A minibinder against a bacterial YjcQ family protein

We start with a helical minibinder of 74 residues, which lays its first two helices and the loop between them against our target, a bacterial YjcQ family protein.

The target sequence: MSYSNTIYRILKIIDLAFDQEGPFETNKLFPLEKLKISEKRLEVILKDLIDSNYILGIHFTEFDNGKCIIHCYDPCLTIKGMLFIEENSIMKRAYDTLVEARSWIPGY

The starting binder: NSEEAVKELLKSLARKLARYARRLKSPVSKNQLFEEAYDIVKGNPEYRELLIENIGDPKIAAEFREFIERKEAQ

Co-folded model of the target and the binder:
């Protein structure tokens, strides 16, 4: 399974989870066996998605021994995340048009 | 028609913004979504107004207007 396919599946899981009532257990929300990734890989991917502004509502508790606990309190997609999984090319082009117009504003 | 597509995107974003803001418990997450929506429309007053008009939920619309006022006062 490619990295980008794994990312797409994780974003789809988060999008579907938004319609469910939390809080979520991380191991039930993200089935590592089906995703074919380790727990550590999931941590890295989720951190990357947060840092890149694709997702919200997932937090981490880091311990001195390198252990990390993932908390899925309010998992949701950002608008960027929603558009990444959007398959409607017309909607994607509309978003690109808005972003392009925004880039002409002084200071951005 | 690209203008019609932009209007449909803004209506879709308004519905998602209202749905998410109604459910999200974290003020940090809600403000991040508001900031993202604001960044998309801040350069076009007509698009900003279209977004706000289509939120539909008066509580969420008022919260978004209050967010905009705080952003622009900085």
């Amino acid at each position: 399974m490619s990295y980008s396919n794994t990312i797409y599946r994780i974003l789809k899981i988060i999008d579907l989870a938004f319609d469910q009532e939390g809080p979520f257990e991380t191991n039930k929300l993200f089935p590592l066996e089906k995703l074919k990734i380790s727990e550590k890989r999931l941590e890295v991917i989720l951190k990357d998605l947060i840092d890149s502004n694709y997702i919200l509502g997932i937090h981490f508790t880091e311990f001195d021994n390198g252990k990390c606990i993932i908390h899925c309190y309010d998992p949701c997609l950002t608008i960027k995340g929603m558009l990444f999984i959007e398959e409607n090319s017309i909607m994607k082009r509309a978003y690109d048009t808005l972003v392009e117009a925004r880039s002409w504003i002084p200071g951005y | 028609n690209s203008e019609e597509a932009v209007k449909e995107l803004l209506k879709s974003l308004a519905r998602k913004l209202a749905r998410y803001a109604r459910r999200l418990k974290s003020p940090v997450s809600k403000n991040q979504l508001f900031e993202e929506a604001y960044d998309i429309v801040k350069g076009n007053p007509e698009y900003r107004e279209l977004l706000i008009e289509n939120i539909g939920d008066p509580k969420i619309a008022a919260e978004f207007r209050e967010f905009i006022e705080r952003k622009e006062a900085q």

None of these binders has been made or tested, so every structure and outcome is computed.

Along the binder's first helix, Val6 and Leu9 sit near target Ala94, Leu13 meets target Ile79, and Arg19 and Tyr20 reach target Phe18. The loop passes target Asp74. From the second helix, Glu36 hydrogen bonds to the backbone of target Ile79 and Lys80. Every replacement is made in the best binder so far, which we call the reference.

1. Lysine 16 to tyrosine, with serine 29 to isoleucine: predicted binding improves over the reference. On the first helix, Tyr16 keeps the lysine's contact with target Met82, and also lies against target Leu77 and hydrogen bonds to its backbone. On the second, Ile29 settles onto target Leu56, which serine only grazed. Both plausibly cover nonpolar surface better, though we cannot divide the credit. This design becomes the reference.

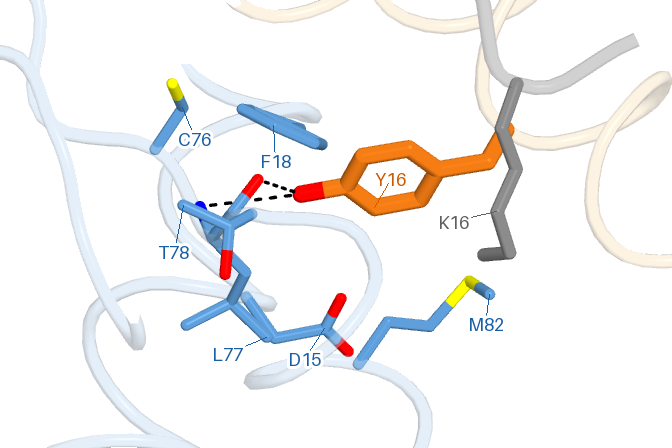
Lysine 16 (gray) to tyrosine (orange), with target residues in blue, including Phe18, Leu77 and Met82. Throughout, dashed lines are the polar contacts of just the one model drawn; the text counts only contacts that most of the models share.

2. Next is leucine 13 to phenylalanine. Predicted affinity worsens. The ring keeps this first-helix position on target Ile79 and reaches target Met82, but binder Tyr16 stops packing against target Leu77, and binder Glu36 loses its bond to the target's Lys80 backbone. The added bulk seems to disturb its neighbours, so we keep leucine.

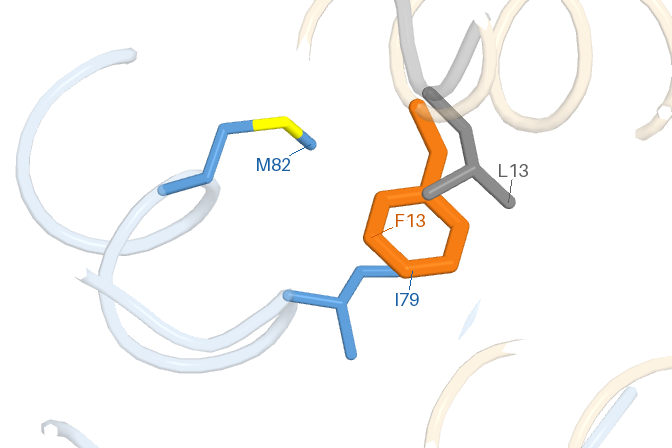
Leucine 13 to phenylalanine, beside target Ile79 and Met82.

3. The design with alanine 5 to valine and valine 6 to alanine is expected to bind far more weakly than the reference. Early in the first helix, Ala5 skimmed the target and Val6 rested on target Leu98. Now the binder cannot be placed reliably. Crowding at position 5 or lost packing at 6 could be responsible, and neither replacement stays.

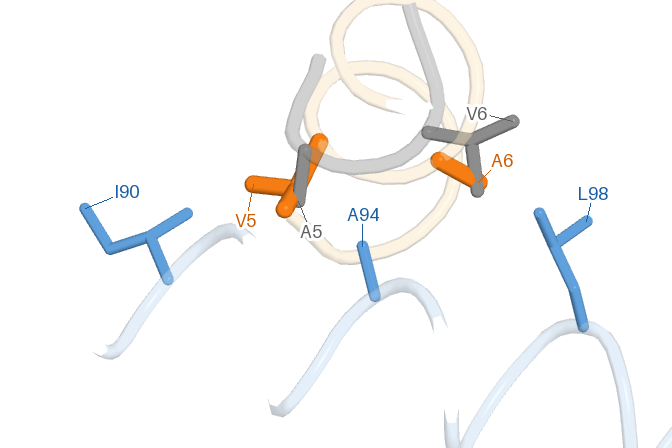
Alanine 5 to valine and valine 6 to alanine, near target Ile90, Ala94 and Leu98.

4. Alanine 5 to leucine, tyrosine 16 to arginine and isoleucine 40 to valine: computed binding deteriorates sharply. Leu5 reaches target Ile90, and Arg16 forms a salt bridge with target Asp15 but gives up target Leu77. On the second helix, the shorter Val40 loses target Ile79 and Tyr95. The gains apparently cannot repay the losses, and the reference stands.

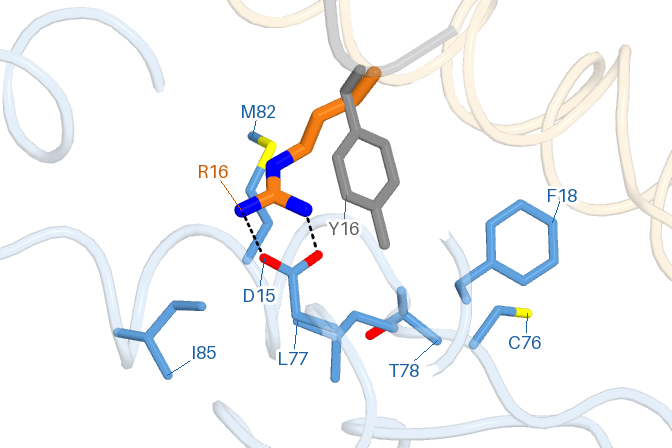
Tyrosine 16 to arginine, among target Asp15, Leu77 and Met82.

5. Now take serine 26 to arginine and glutamate 36 to isoleucine. Predicted affinity falls steeply. Ser26, in the loop, only brushed target Asp74, whereas Glu36 bonded to the backbone of target Ile79 and Lys80. An isoleucine side chain cannot do that, which is a plausible cause, but no dependable structure emerges to check it against. We discard both.

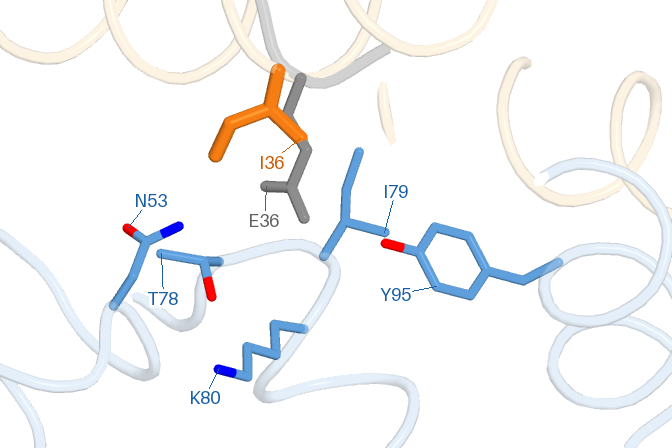
Glutamate 36 to isoleucine, by target Thr78, Ile79 and Lys80.

6. The arginine 19 to isoleucine design is predicted to bind much more weakly. Ile19 still touches target Phe18 from the first helix, but the salt bridges to target Asp15 and Asp19 vanish, along with a backbone hydrogen bond. Binder Arg23 now pairs with target Asp19, apparently too little for this acidic patch. Arg19 stays.

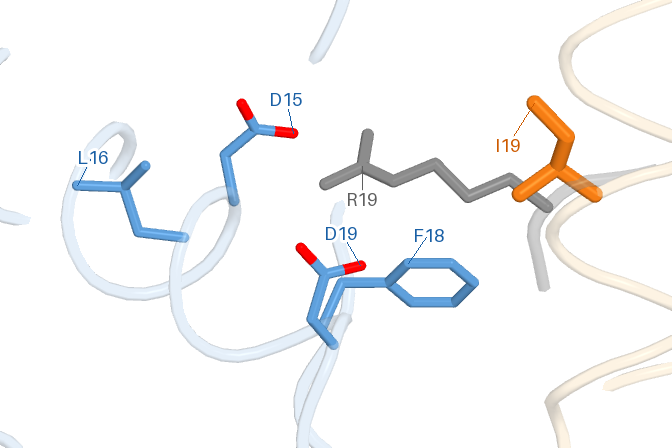
Arginine 19 to isoleucine, facing target Asp15, Phe18 and Asp19.

7. Valine 6 to isoleucine: modelled binding improves over the reference. Both side chains rest on target Leu98, and elsewhere contacts are only lost, so the contacts do not explain the gain. Perhaps the extra carbon fills the space more snugly. We carry Ile6 forward.

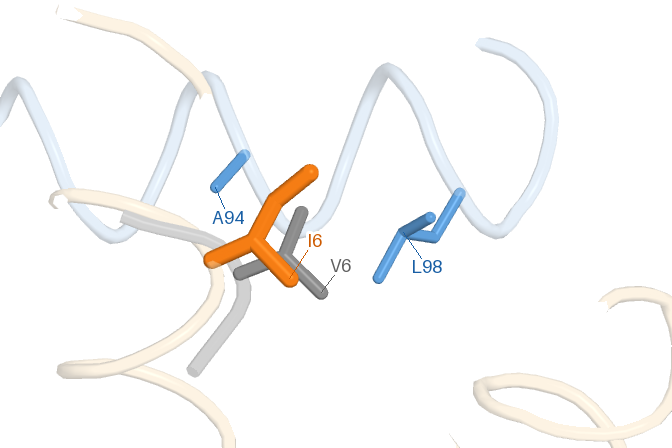
Valine 6 to isoleucine, next to target Ala94 and Leu98.

8. Here we have arginine 15 to glutamine, arginine 22 to isoleucine and glutamate 36 to tyrosine. Computed affinity is far worse. The binder's position becomes uncertain. Neither first-helix arginine had a lasting target contact, so suspicion falls on losing Glu36 and its bonds to the target backbone, although that replacement is not isolated. None is kept.

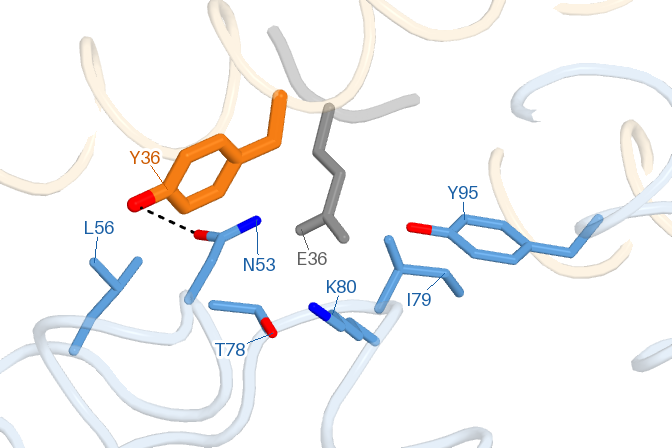
Glutamate 36 to tyrosine, near target Thr78, Ile79 and Lys80.

9. The arginine 23 to proline design is expected to bind more weakly than the reference. Arg23 leaned on target Phe18 from the loop, while proline finds no lasting partner and may also constrain the turn out of the helix. We keep arginine.

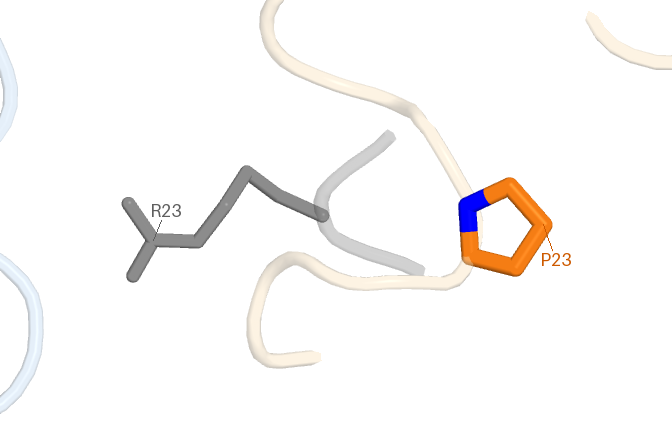
Arginine 23 to proline, with the old binder laid onto the new pose and no target residue close enough to draw.

10. Asparagine 44 to phenylalanine: predicted binding deteriorates. This loop position, previously free of the target, now touches its Leu98, Ala101, Arg102 and Ile105. However, binder Ile40 loses target Leu98 and binder Leu9 loses target Leu83. New contact at the edge seems to cost more valuable central packing, so Asn44 remains.

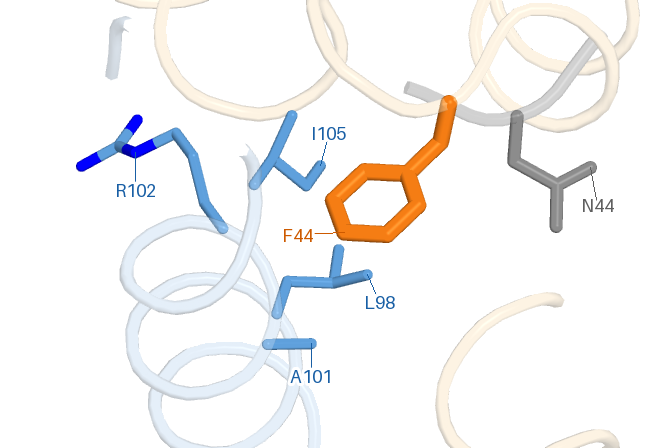
Asparagine 44 to phenylalanine, with target Leu98, Ala101, Arg102 and Ile105.

11. We turn to arginine 22 to asparagine. Predicted affinity worsens. Neither residue holds a steady contact with the target, so the interface offers no explanation. Asparagine's poor fit to helices is one possibility. The reference is unchanged.

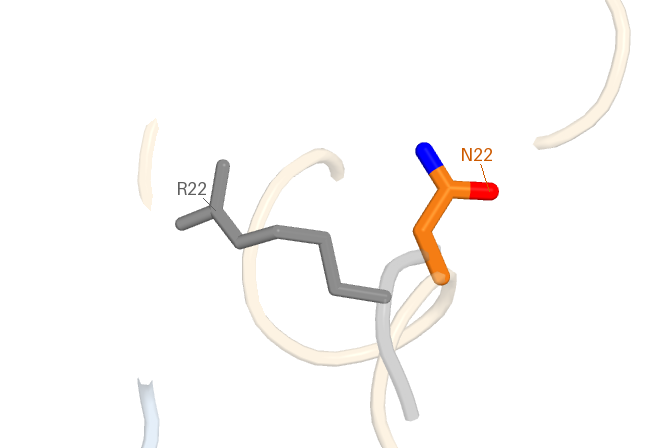
Arginine 22 to asparagine, with the old binder overlaid on the new pose and no target residue near enough to show.

12. The design with alanine 5 to tyrosine and arginine 23 to phenylalanine is predicted to bind far more weakly. Ala5 lay just within reach of target Ile90 and Ala94, and Arg23 rested on target Phe18. Either ring might be hard to accommodate, but without a trustworthy arrangement of the complex we cannot say which. Both are dropped.

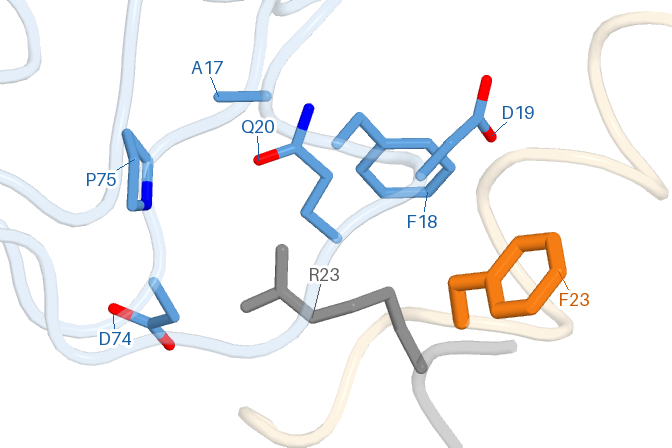
Arginine 23 to phenylalanine, near target Phe18, Asp19 and Asp74.

13. Leucine 9 to glutamine, with arginine 22 to serine: modelled binding deteriorates greatly. Leu9 nestled among target Leu83, Met91, Ala94 and Tyr95, while Arg22 had no regular partner. The binder now has no convincing placement, plausibly because a polar amide suits that greasy patch poorly. We keep neither.

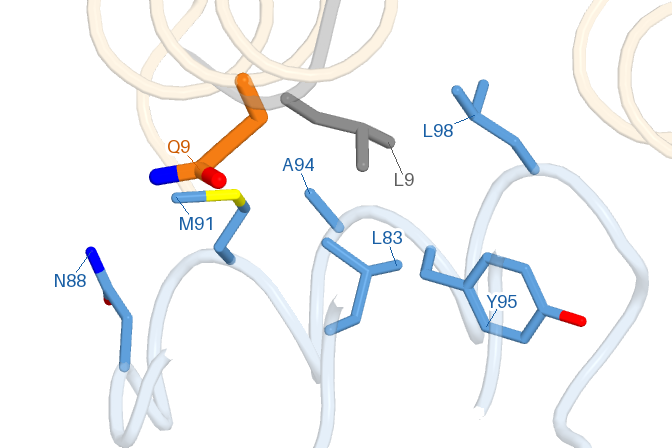
Leucine 9 to glutamine, laid onto the earlier design's pose, among target Leu83, Met91, Ala94 and Tyr95.

14. Consider leucine 33 to tyrosine. Computed affinity drops a long way. Leu33, on the second helix, only grazed the target. Tyrosine presses on target Thr78 and bonds to the target's Leu77 backbone, but binder Glu36 loses its bond to target Lys80. The ring may wedge the helix out of position, and Leu33 stays.

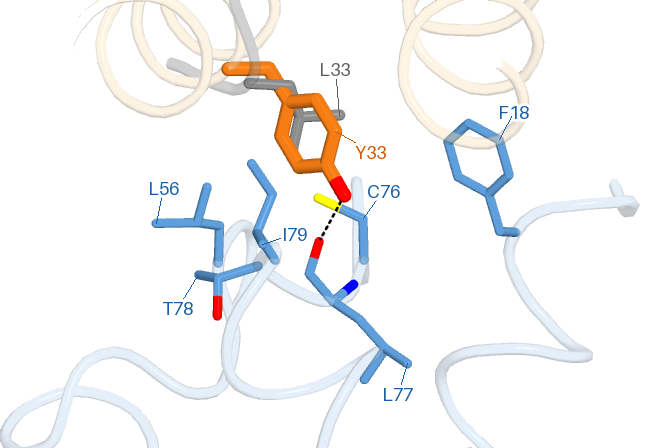
Leucine 33 to tyrosine, beside target Leu56, Leu77 and Thr78.

15. The design with isoleucine 6 to methionine and alanine 37 to tryptophan is expected to bind much more weakly. Met6 adds target Ala94 and Thr97, and Trp37, on the second helix, rests on target Ile79, which alanine hardly reached. Yet binder Leu9 loses target Leu83, binder Arg19 loses target Phe18, and binder Tyr16 loses its hydrogen bond. Bulk again seems to unseat existing contacts, so the reference stands.

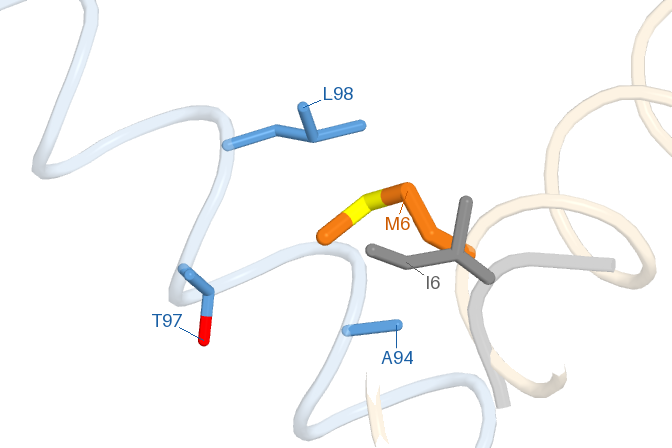
Isoleucine 6 to methionine, against target Ala94, Thr97 and Leu98.

16. Leucine 9 to histidine, with arginine 15 to methionine: predicted binding deteriorates severely. The complex has no reliable geometry. Since binder Arg15 made no persistent contact, the likelier cause is a polar residue replacing Leu9 in the target's hydrophobic patch. Neither goes forward.

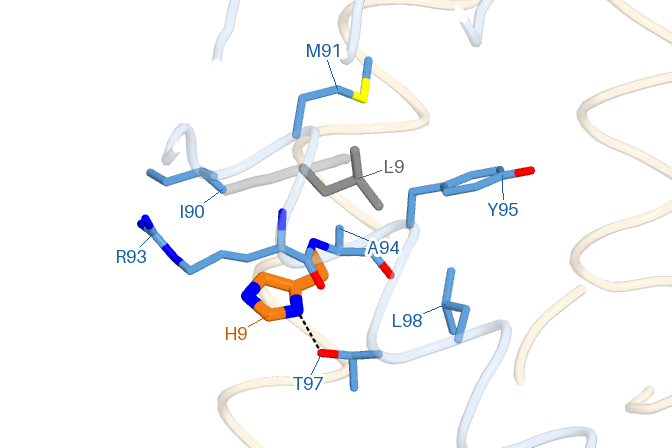
Leucine 9 to histidine, near target Met91, Ala94 and Tyr95.

17. Next come serine 12 to arginine, leucine 13 to valine and tyrosine 20 to leucine, all on the first helix. Predicted affinity improves greatly. Ser12 touched only target Met91, whereas Arg12 also lies along target Met82 and forms a salt bridge with target Glu86. The smaller Val13 and Leu20 retain target Ile79 and Phe18 respectively, and the binder's loop gains contacts with target Ala17, Asp19 and Gln20. Charge pairing and a closer fit may both contribute. All three enter the reference.

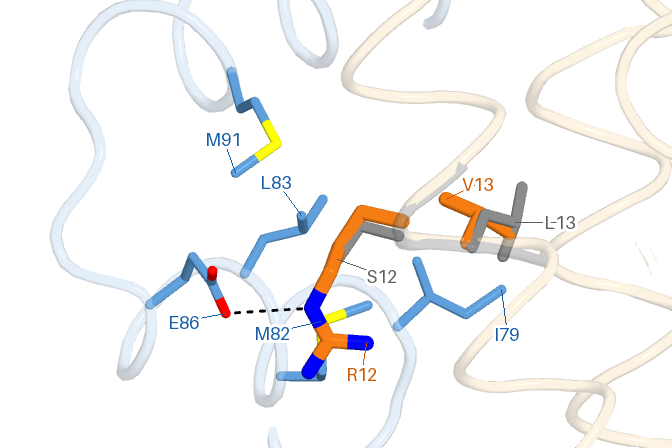
Serine 12 to arginine and leucine 13 to valine, with target Ile79, Met82, Glu86 and Met91.

18. The arginine 19 to phenylalanine design is predicted to bind more weakly than the reference. Like isoleucine earlier, the ring keeps target Phe18 but forfeits the salt bridges to target Asp15 and Asp19, suggesting that charge matters here. We retain arginine.

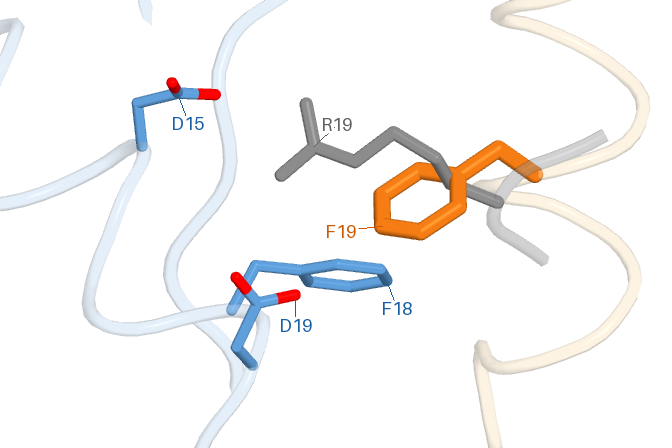
Arginine 19 to phenylalanine, facing target Asp15, Phe18 and Asp19.

Design 17 is therefore the best overall, with a confidently modelled interface and far better predicted binding than the start. It carries Ile6, Arg12, Val13, Tyr16, Leu20 and Ile29 as replacements.

Its sequence: NSEEAIKELLKRVARYLARLARRLKSPVIKNQLFEEAYDIVKGNPEYRELLIENIGDPKIAAEFREFIERKEAQ

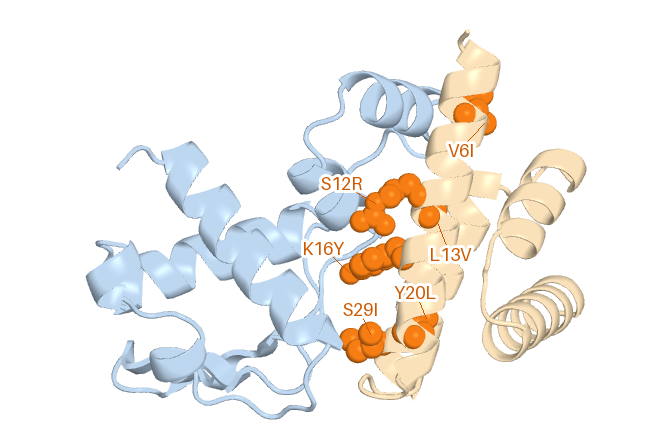
The final complex, with the target pale blue, the binder pale orange and side chains that differ from the start as orange spheres.

So what does this target want? Along the binder's first helix, the predictions favor modest aliphatic side chains: isoleucine at 6 on target Leu98, leucine at 9 by target Tyr95, valine at 13 on target Ile79, and leucine at 20 on target Phe18. Between them, they favor residues that both pack and make polar contacts: arginine at 12 for target Glu86, tyrosine at 16 for target Leu77, and arginine at 19 for target Asp15 and Asp19. On the second helix, they favor isoleucine at 29 and 40 for nonpolar packing, and glutamate at 36 against the target backbone. Several of these preferences rest on grouped replacements and are less certain.

The predictions disfavor aromatic bulk at binder positions 13, 33 and 44, a nonpolar residue at 19, asparagine at 22, proline at 23 and, probably, a polar residue at 9 or the loss of Glu36. Above all, they discourage adding new contacts at the expense of the central ones.